The starting design is a nanobody modelled against a SnoaL-like domain-containing protein from Cutaneotrichosporon. All structures and outcomes here are computed, and none is measured.

Target sequence: MTNHNVSNINGDISPKISSLVQRLYSASDVGPAGHQHYVDLYAPDATLVMGPATFHGHDGILGWRQKGWEAVAGRTHICQGVFAGKNPNEVMMHGTVAYDMKDGTRKEGIEWAARLLTDGGDEPKIKFYQVFITQK

Starting nanobody sequence: EVQLVESGGGLVQPGGSLRLSCAASGFTISTYDMAWFRQAPGKEREFVAESILGFLTAYGASVVGRFTMSRDDSKNTVYLQMNSLRAEDTAVYYCAARSFTSSSGDYEYWGQGTLVTVSS

In silico complex, binder last:
Amino acid sequence: MTNHNVSNINGDISPKISSLVQRLYSASDVGPAGHQHYVDLYAPDATLVMGPATFHGHDGILGWRQKGWEAVAGRTHICQGVFAGKNPNEVMMHGTVAYDMKDGTRKEGIEWAARLLTDGGDEPKIKFYQVFITQK
Amino acid sequence: EVQLVESGGGLVQPGGSLRLSCAASGFTISTYDMAWFRQAPGKEREFVAESILGFLTAYGASVVGRFTMSRDDSKNTVYLQMNSLRAEDTAVYYCAARSFTSSSGDYEYWGQGTLVTVSS
Repeated sequence: MTNHNVSNINGDISPKISSLVQRLYSASDVGPAGHQHYVDLYAPDATLVMGPATFHGHDGILGWRQKGWEAVAGRTHICQGVFAGKNPNEVMMHGTVAYDMKDGTRKEGIEWAARLLTDGGDEPKIKFYQVFITQK
Repeated sequence: EVQLVESGGGLVQPGGSLRLSCAASGFTISTYDMAWFRQAPGKEREFVAESILGFLTAYGASVVGRFTMSRDDSKNTVYLQMNSLRAEDTAVYYCAARSFTSSSGDYEYWGQGTLVTVSS
């Protein structure tokens, strides 16, 4: 098991969705060499919302990856809770993230919350992922 | 008409401070990456600071620890607080913007610049 710090899985969440959440945060912390692996977690028509920005499809999500890593040397997500949503394909999460910046500084304790929707396939893909995050 | 207007430049002694402002009009900065660049005479433009996706701020190696960028989306304005100024900080400072969803890494809007002179 990789060290990706996902804990407190609550409610009736299928093992496949739980695995997808764990893979999402592991892939989120891998730098530019991992952009395609991150994008592959999403359905081709998926929507990613990151704060005020919305990215559509694999090309849009790749753009998010590229932009999000321009100034960042490292990321460390801690997913502190995963909670079953209203529908079987919906989960809510919250946690923190730390960034090691290329300028040599470190930003930590940044809180986020998220909503994740998956498709209904045997190997679930992300259809929608929205992150509520701000830096103080 | 899209405009970025920098202000707050001037003459300051080494060790001093200045605060630059960049007021945007013709678009809202709430969905834009914003940045500061500078250009000294005879030198190439140098990255100073950027606010990425509304929640990340990064700095150039020559200014990290001394300069602080902030944004106020409600005033459609970004700021650069420059502390512990050095002669090497003398330059024209430019504000720049690009859409969060731009597929290019290039900044699409640029201001006219404000001159900062650090001289003993």

Numbering runs sequentially along each chain rather than by an antibody scheme, and every substitution is in the binder. The binder's CDR2 loop lays hydrophobic side chains against the target's helical Trp64 and Lys67 and its strand residues Tyr99 and Ile133. CDR3 reaches target Pro52, Ala53 and Phe55 and forms backbone hydrogen bonds with target Lys67, which also makes a salt bridge with Asp33 of CDR1.

## Step 1: Thr57Ile and Arg98Asp

Binder Thr57, in CDR2, forms a backbone hydrogen bond with target Lys107. Binder Arg98, in CDR3, pairs with target Glu70 but lies near the like-charged Lys67. Predicted affinity after the substitutions is reduced, and the starting design remains the running best. The variant has no reliable pose. An aspartate might suit Lys67, but it could also repel Glu70.

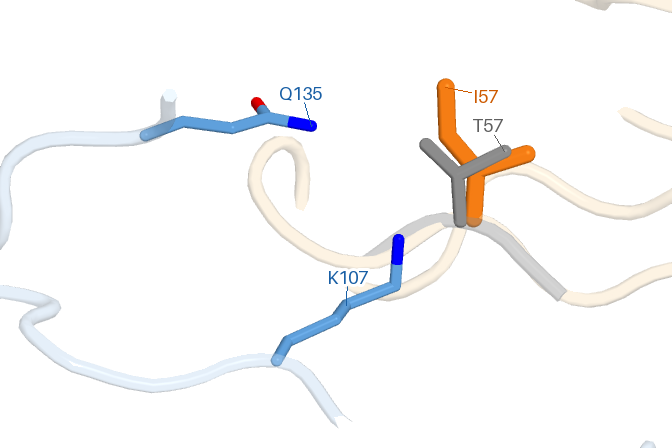
Thr57Ile near target Lys107 and Gln135, with the old side chain gray, the new one orange and target residues blue. The close-ups each come from a single predicted structure, whose polar contacts are dashed; the text follows the consensus of the predictions, so the two can differ.

## Step 2: Phe55Asp and Ser99Ala

Binder Phe55, in CDR2, rests against target Met50, Trp64, Tyr99 and Ile133, while binder Ser99, in CDR3, makes a backbone hydrogen bond with target Lys67. In this model, the pair appears to leave the binder worse at binding, and it is dropped. The variant cannot be placed with confidence. Putting a charge in a hydrophobic patch is the likelier cost, though the alanine may contribute.

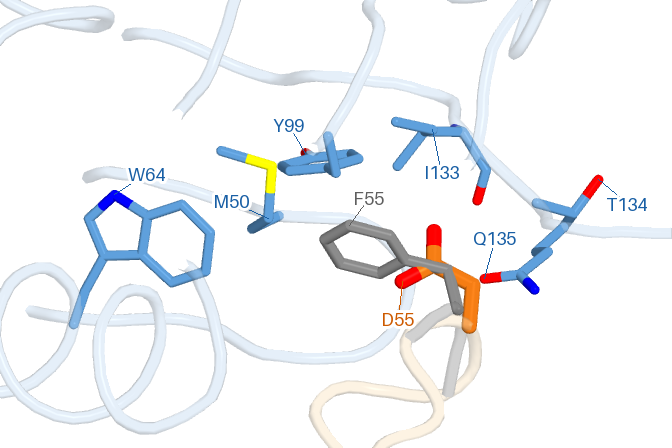
Phe55Asp, laid onto the earlier design's pose, with target Met50, Trp64, Tyr99 and Ile133.

## Step 3: Leu53Gln and Ser102Lys

Binder Leu53, in CDR2, lies against target Trp64 and Lys67, and binder Ser102, in CDR3, grazes the same lysine. Predicted affinity is diminished versus the running best, which stands. No dependable binding mode emerges. Glutamine is probably a poor partner for the tryptophan ring, and the added lysine may be repelled by target Lys67.

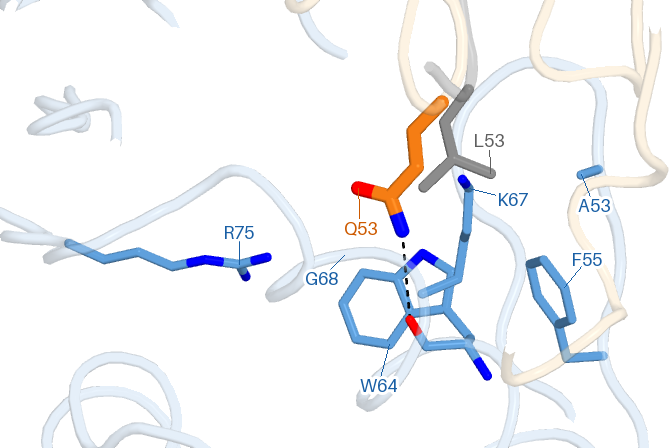
Leu53Gln beside target Trp64, Lys67 and Gly68.

## Step 4: Arg98Asp and Ser99Lys

Binder Arg98 bridges to target Glu70, and its neighbour Ser99 is hydrogen-bonded through the backbone to target Lys67. Modelled affinity is reduced, so neither substitution is kept. The pose is again uncertain. The pair gives up the arginine's salt bridge and may simply move the unfavorable positive charge one position along.

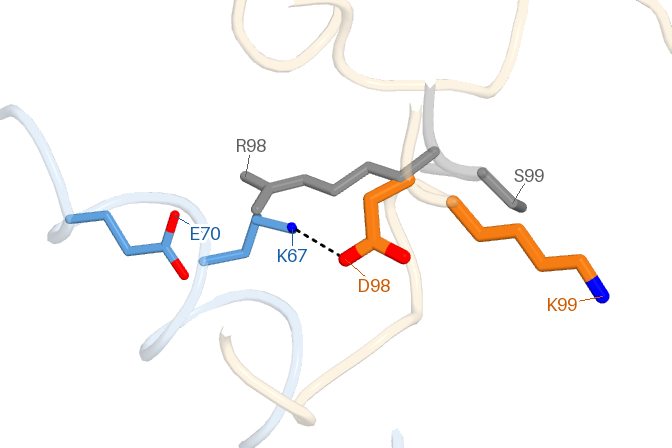
Arg98Asp and Ser99Lys with target Lys67 and Glu70.

## Step 5: Ile29Ser and Ala58Asn

Binder Ile29, in CDR1, has no consistent target contact, and binder Ala58, in CDR2, only brushes target Ala71, Met101 and Asp103. The model suggests a weaker binder, and the starting design stays. The variant has no trustworthy pose, and the original contacts explain little. One possibility is that Ile29 supports the shape of its loop.

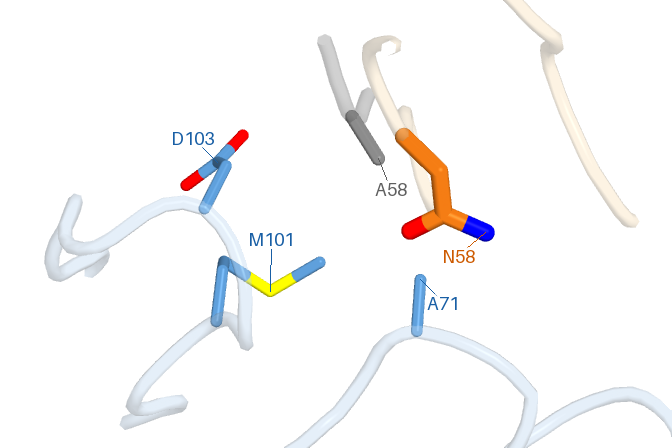
Ala58Asn near target Ala71, Met101 and Asp103.

## Step 6: Leu53Ile and Phe100His

Binder Leu53 contacts target Trp64 and Lys67. Binder Phe100, in CDR3, covers target Pro52 and Ala53 and forms a backbone hydrogen bond with Lys67. Computed affinity falls below that of the running best, and the pair is discarded. No placement is convincing. Isoleucine branches closer to the backbone and may fit less well, while histidine brings polarity to a nonpolar surface.

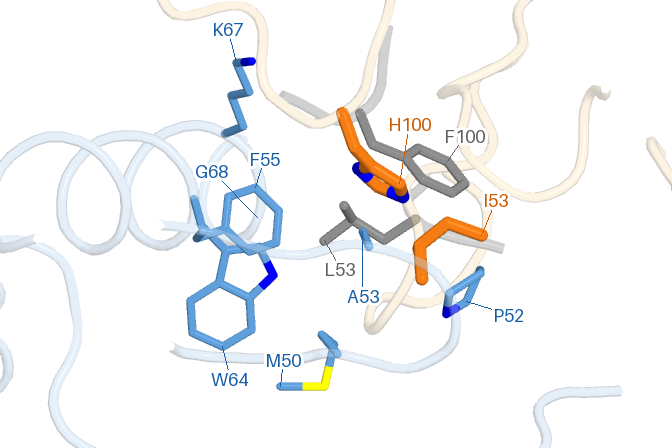
Phe100His and Leu53Ile with target Pro52, Ala53, Trp64 and Lys67.

## Step 7: Leu53Phe and Phe100Met

Binder Leu53 again starts against target Trp64 and Lys67, and binder Phe100 against target Pro52 and Ala53. Predicted affinity is greatly improved, and this variant becomes the running best.

Binder Phe53 keeps the leucine's contacts and also reaches target Phe55, while binder Met100 preserves the packing and backbone bond of its predecessor. Target Lys67 now lies against binder Arg98 instead of Ile52. A larger ring plausibly fills the space by target Trp64 better, and flexible methionine may settle more easily, but their contributions cannot be separated.

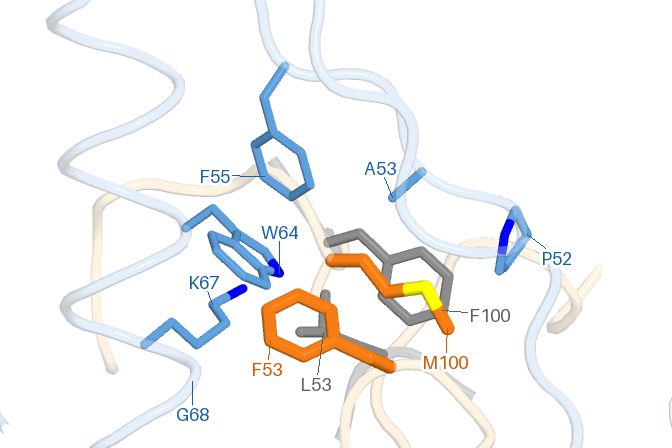
Leu53Phe and Phe100Met with target Pro52, Ala53, Phe55, Trp64 and Lys67.

## Step 8: Ala58His and Gly105Lys

Binder Ala58 has only glancing contact with target Ala71, Met101 and Asp103, and binder Gly105, in CDR3, has no steady partner. In this model, the pair appears to leave the binder better at binding, and both are carried forward.

Binder His58 settles against target Ala71, and binder Lys105 lightly touches target Glu70. Binder Ile52 regains its packing with target Lys67 as Arg98 loses it. The histidine may fill a gap at a partly polar site, and the lysine may add some attraction to the glutamate.

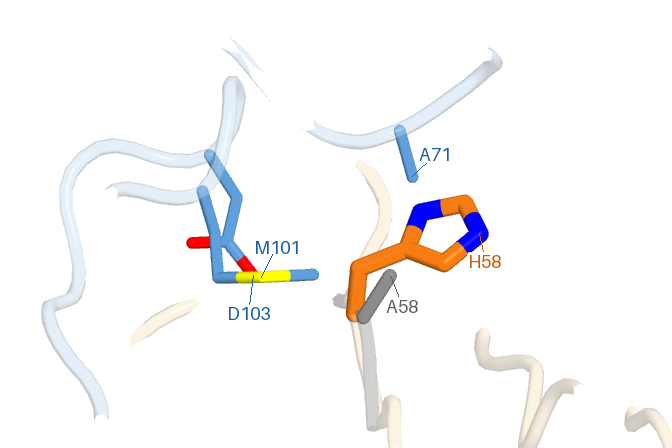
Ala58His with target Ala71, Met101 and Asp103.

## Step 9: Leu56Gly and Arg98Asn

Binder Leu56, in CDR2, sits on target Tyr99 and Met101, and binder Arg98 still pairs with target Glu70 close to Lys67. Predicted affinity is sharply diminished, and the step 8 design is retained. The model finds no secure pose. Glycine removes a hydrophobic side chain and may loosen the loop, while asparagine cannot form a salt bridge.

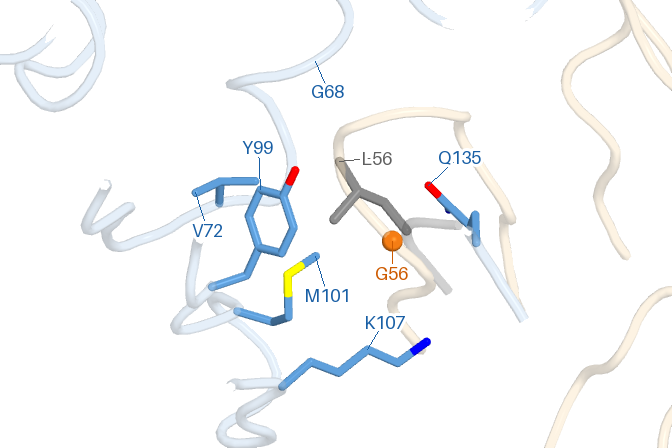
Leu56Gly near target Tyr99, Met101 and Lys107.

## Step 10: Ile52Ala and His58Leu

In CDR2, binder Ile52 leans on target Lys67 and binder His58 on target Ala71. Modelled affinity is greatly reduced, and the running best stands.

Binder Leu58 touches both target Ala71 and Met101, but binder Ala52 makes no lasting contact. Binder Phe53 loses target Phe55, and the backbone bond that binder Ser102 has by now formed with target Lys67 disappears. Lost support around that lysine is a plausible cause, although the leucine could share responsibility.

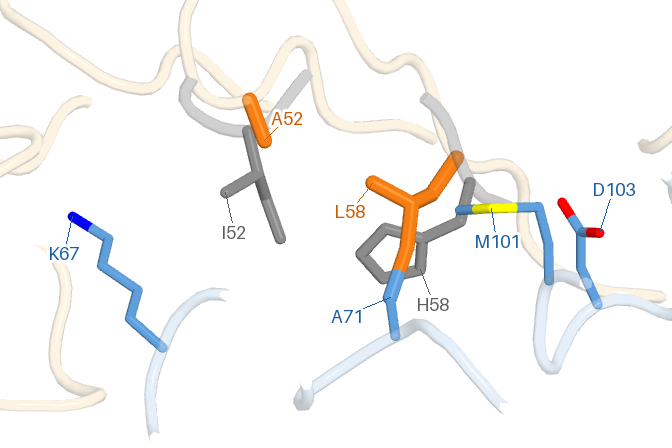
His58Leu and Ile52Ala with target Lys67, Ala71 and Met101.

## Step 11: Ser30Phe and Phe53Gln

Binder Ser30, in CDR1, grazes target Pro52, while binder Phe53 lies against target Phe55, Trp64, Lys67 and Gly68. The pair appears to leave the modelled binder worse at binding and is not adopted.

Binder Phe30 rests on target Pro52, binder His58 gains target Asp103, and binder Lys105 forms a salt bridge with target Glu70. However, binder Gln53 only skims target Trp64 and Gly68, and target Lys67 loses both its salt bridge with binder Asp33 and its packing with Ile52. Gains at the edge apparently do not repay losses at the center.

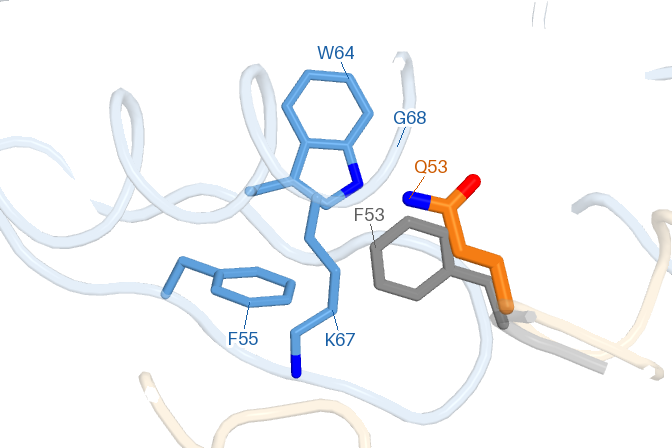
Phe53Gln with target Phe55, Trp64, Lys67 and Gly68.

## Step 12: Ser30Arg and Glu108Asp

Binder Ser30 makes slight contact with target Pro52, and binder Glu108, in CDR3, has no regular partner on the target. Predicted affinity improves over the running best, and both substitutions are kept.

Binder Arg30 lies against target Pro52, while binder Asp108 remains out of steady contact. The long arginine side chain may cover the proline while leaving its charge in solvent. The contacts reveal no role for the aspartate, but an indirect one is possible.

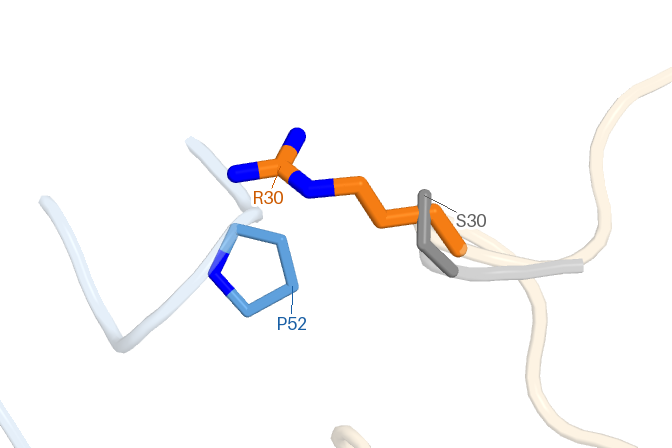
Ser30Arg beside target Pro52.

## Step 13: Leu56Tyr and Ser99Pro

Binder Leu56 now contacts target Tyr99, Met101 and Lys107, and binder Ser99 has its backbone bond with target Lys67. Computed affinity is reduced, so the step 12 design stays.

Binder Tyr56 keeps target Tyr99 but trades Met101 and Lys107 for Gly68 and Val72, and binder Pro99 retains the backbone bond. Binder Phe55 also picks up target Met50, and binder His58 target Asp103. The added contacts do not explain the decline; tyrosine may be too bulky, or proline may strain CDR3.

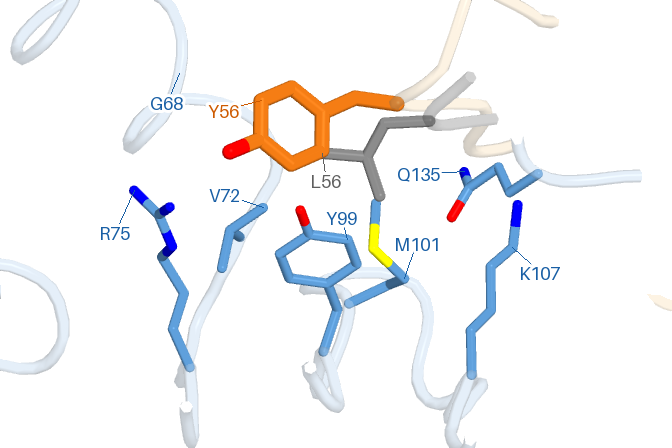
Leu56Tyr with target Gly68, Val72, Tyr99, Met101 and Lys107.

## Step 14: Arg98Asp and Ser99Gly

In the running best, binder Arg98 lies near target Lys67 and no longer bridges to Glu70, while binder Ser99 bonds to that lysine through the backbone. In this model, the pair appears to weaken binding, and it is set aside.

Binder Asp98 does form a salt bridge with target Lys67, and binder Gly99 keeps the backbone bond. Yet binder Ile52 loses the lysine, and binder Thr57 loses its bond with target Lys107. The better charge match may come at the expense of how CDR2 sits, or glycine may make CDR3 too flexible.

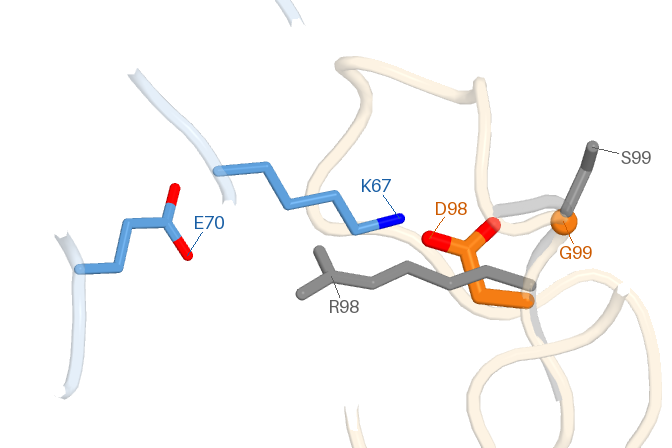
Arg98Asp and Ser99Gly with target Lys67 and Glu70.

## Step 15: Ile52Tyr and Phe53Ala

Binder Ile52 contacts target Lys67, and binder Phe53 covers target Trp64, Lys67 and Gly68. Predicted affinity is greatly diminished versus the running best, which is retained.

Binder Tyr52 lies against target Lys67 and Gly68 and hydrogen-bonds to their backbone, but binder Ala53 loses steady contact. The backbone bonds from binder Thr57 to target Lys107 and from binder Ser102 to target Lys67 also go. A ring at position 52 apparently cannot replace the one beside target Trp64.

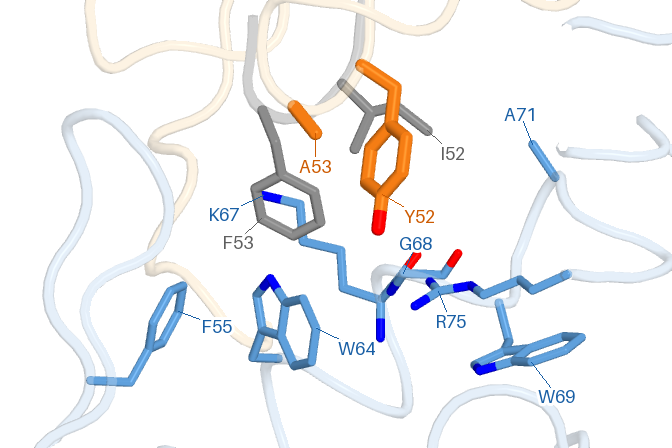
Ile52Tyr and Phe53Ala with target Trp64, Lys67 and Gly68.

## Step 16: Gly54Ala and Met100Phe

Binder Gly54, in CDR2, has no stable target contact, and binder Met100 rests on target Pro52 and Ala53 with a backbone bond to Lys67. Modelled affinity is greatly reduced, and neither substitution is kept.

Binder Ala54 brushes target Gln135, and binder Phe100 keeps target Ala53 and the backbone bond but misses Pro52. Binder Leu56 gains target Gly68 and Val72, while binder Thr57 loses its bond with target Lys107. CDR2 may need glycine to turn, or methionine may fit better than phenylalanine; the pairing leaves this open.

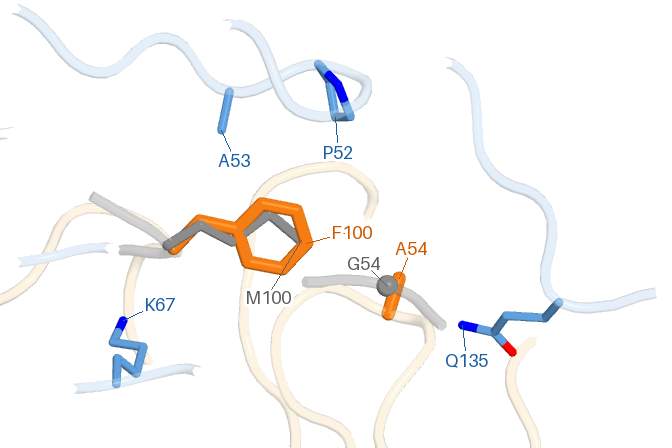
Met100Phe and Gly54Ala with target Pro52, Ala53, Lys67 and Gln135.

## The final design and what the target favors

The best design overall comes from step 12 and carries Ser30Arg, Leu53Phe, Ala58His, Phe100Met, Gly105Lys and Glu108Asp. It is predicted to bind far better than the starting design, although its modelled interface is only moderately confident.

Final sequence: EVQLVESGGGLVQPGGSLRLSCAASGFTIRTYDMAWFRQAPGKEREFVAESIFGFLTHYGASVVGRFTMSRDDSKNTVYLQMNSLRAEDTAVYYCAARSMTSSSKDYDYWGQGTLVTVSS

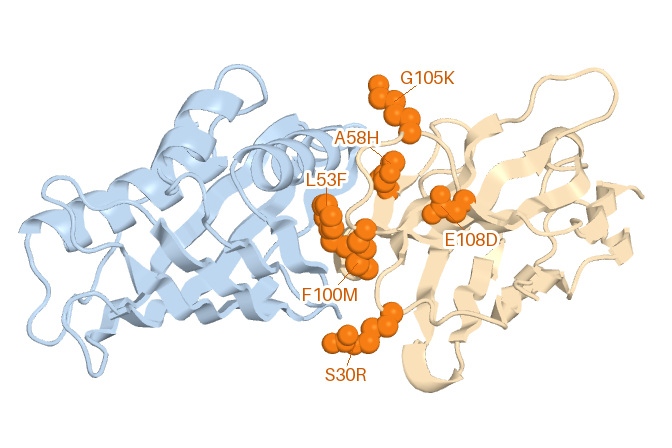
The whole final complex, with the target pale blue, the binder pale orange and side chains that differ from the start as orange spheres.

Because substitutions always come in pairs, preferences at single positions are inferences. The predictions favor a binder that surrounds target Lys67, with packing from Ile52, a salt bridge from Asp33 and backbone hydrogen bonds from positions 99, 100 and 102. They favor an aromatic ring at binder position 53 against target Trp64, and hydrophobic Phe55 and Leu56 over the target strands bearing Tyr99, Met101 and Ile133. At the margins, they favor binder Met100 and Arg30 at target Pro52 and binder His58 at target Ala71, with backbone bonds from binder Thr57 and Tyr59 to target Lys107 and Asp103.

The predictions disfavor small or polar replacements at binder positions 53, 55 and 56, and both shrinking and enlarging Ile52 or Leu56. Every variant that replaces binder Arg98 or Ser99 also fares worse, despite the arginine's like charge near target Lys67. Above all, they disfavor new contacts that come at the cost of the packing around target Trp64 and Lys67 or the backbone bond to target Lys107.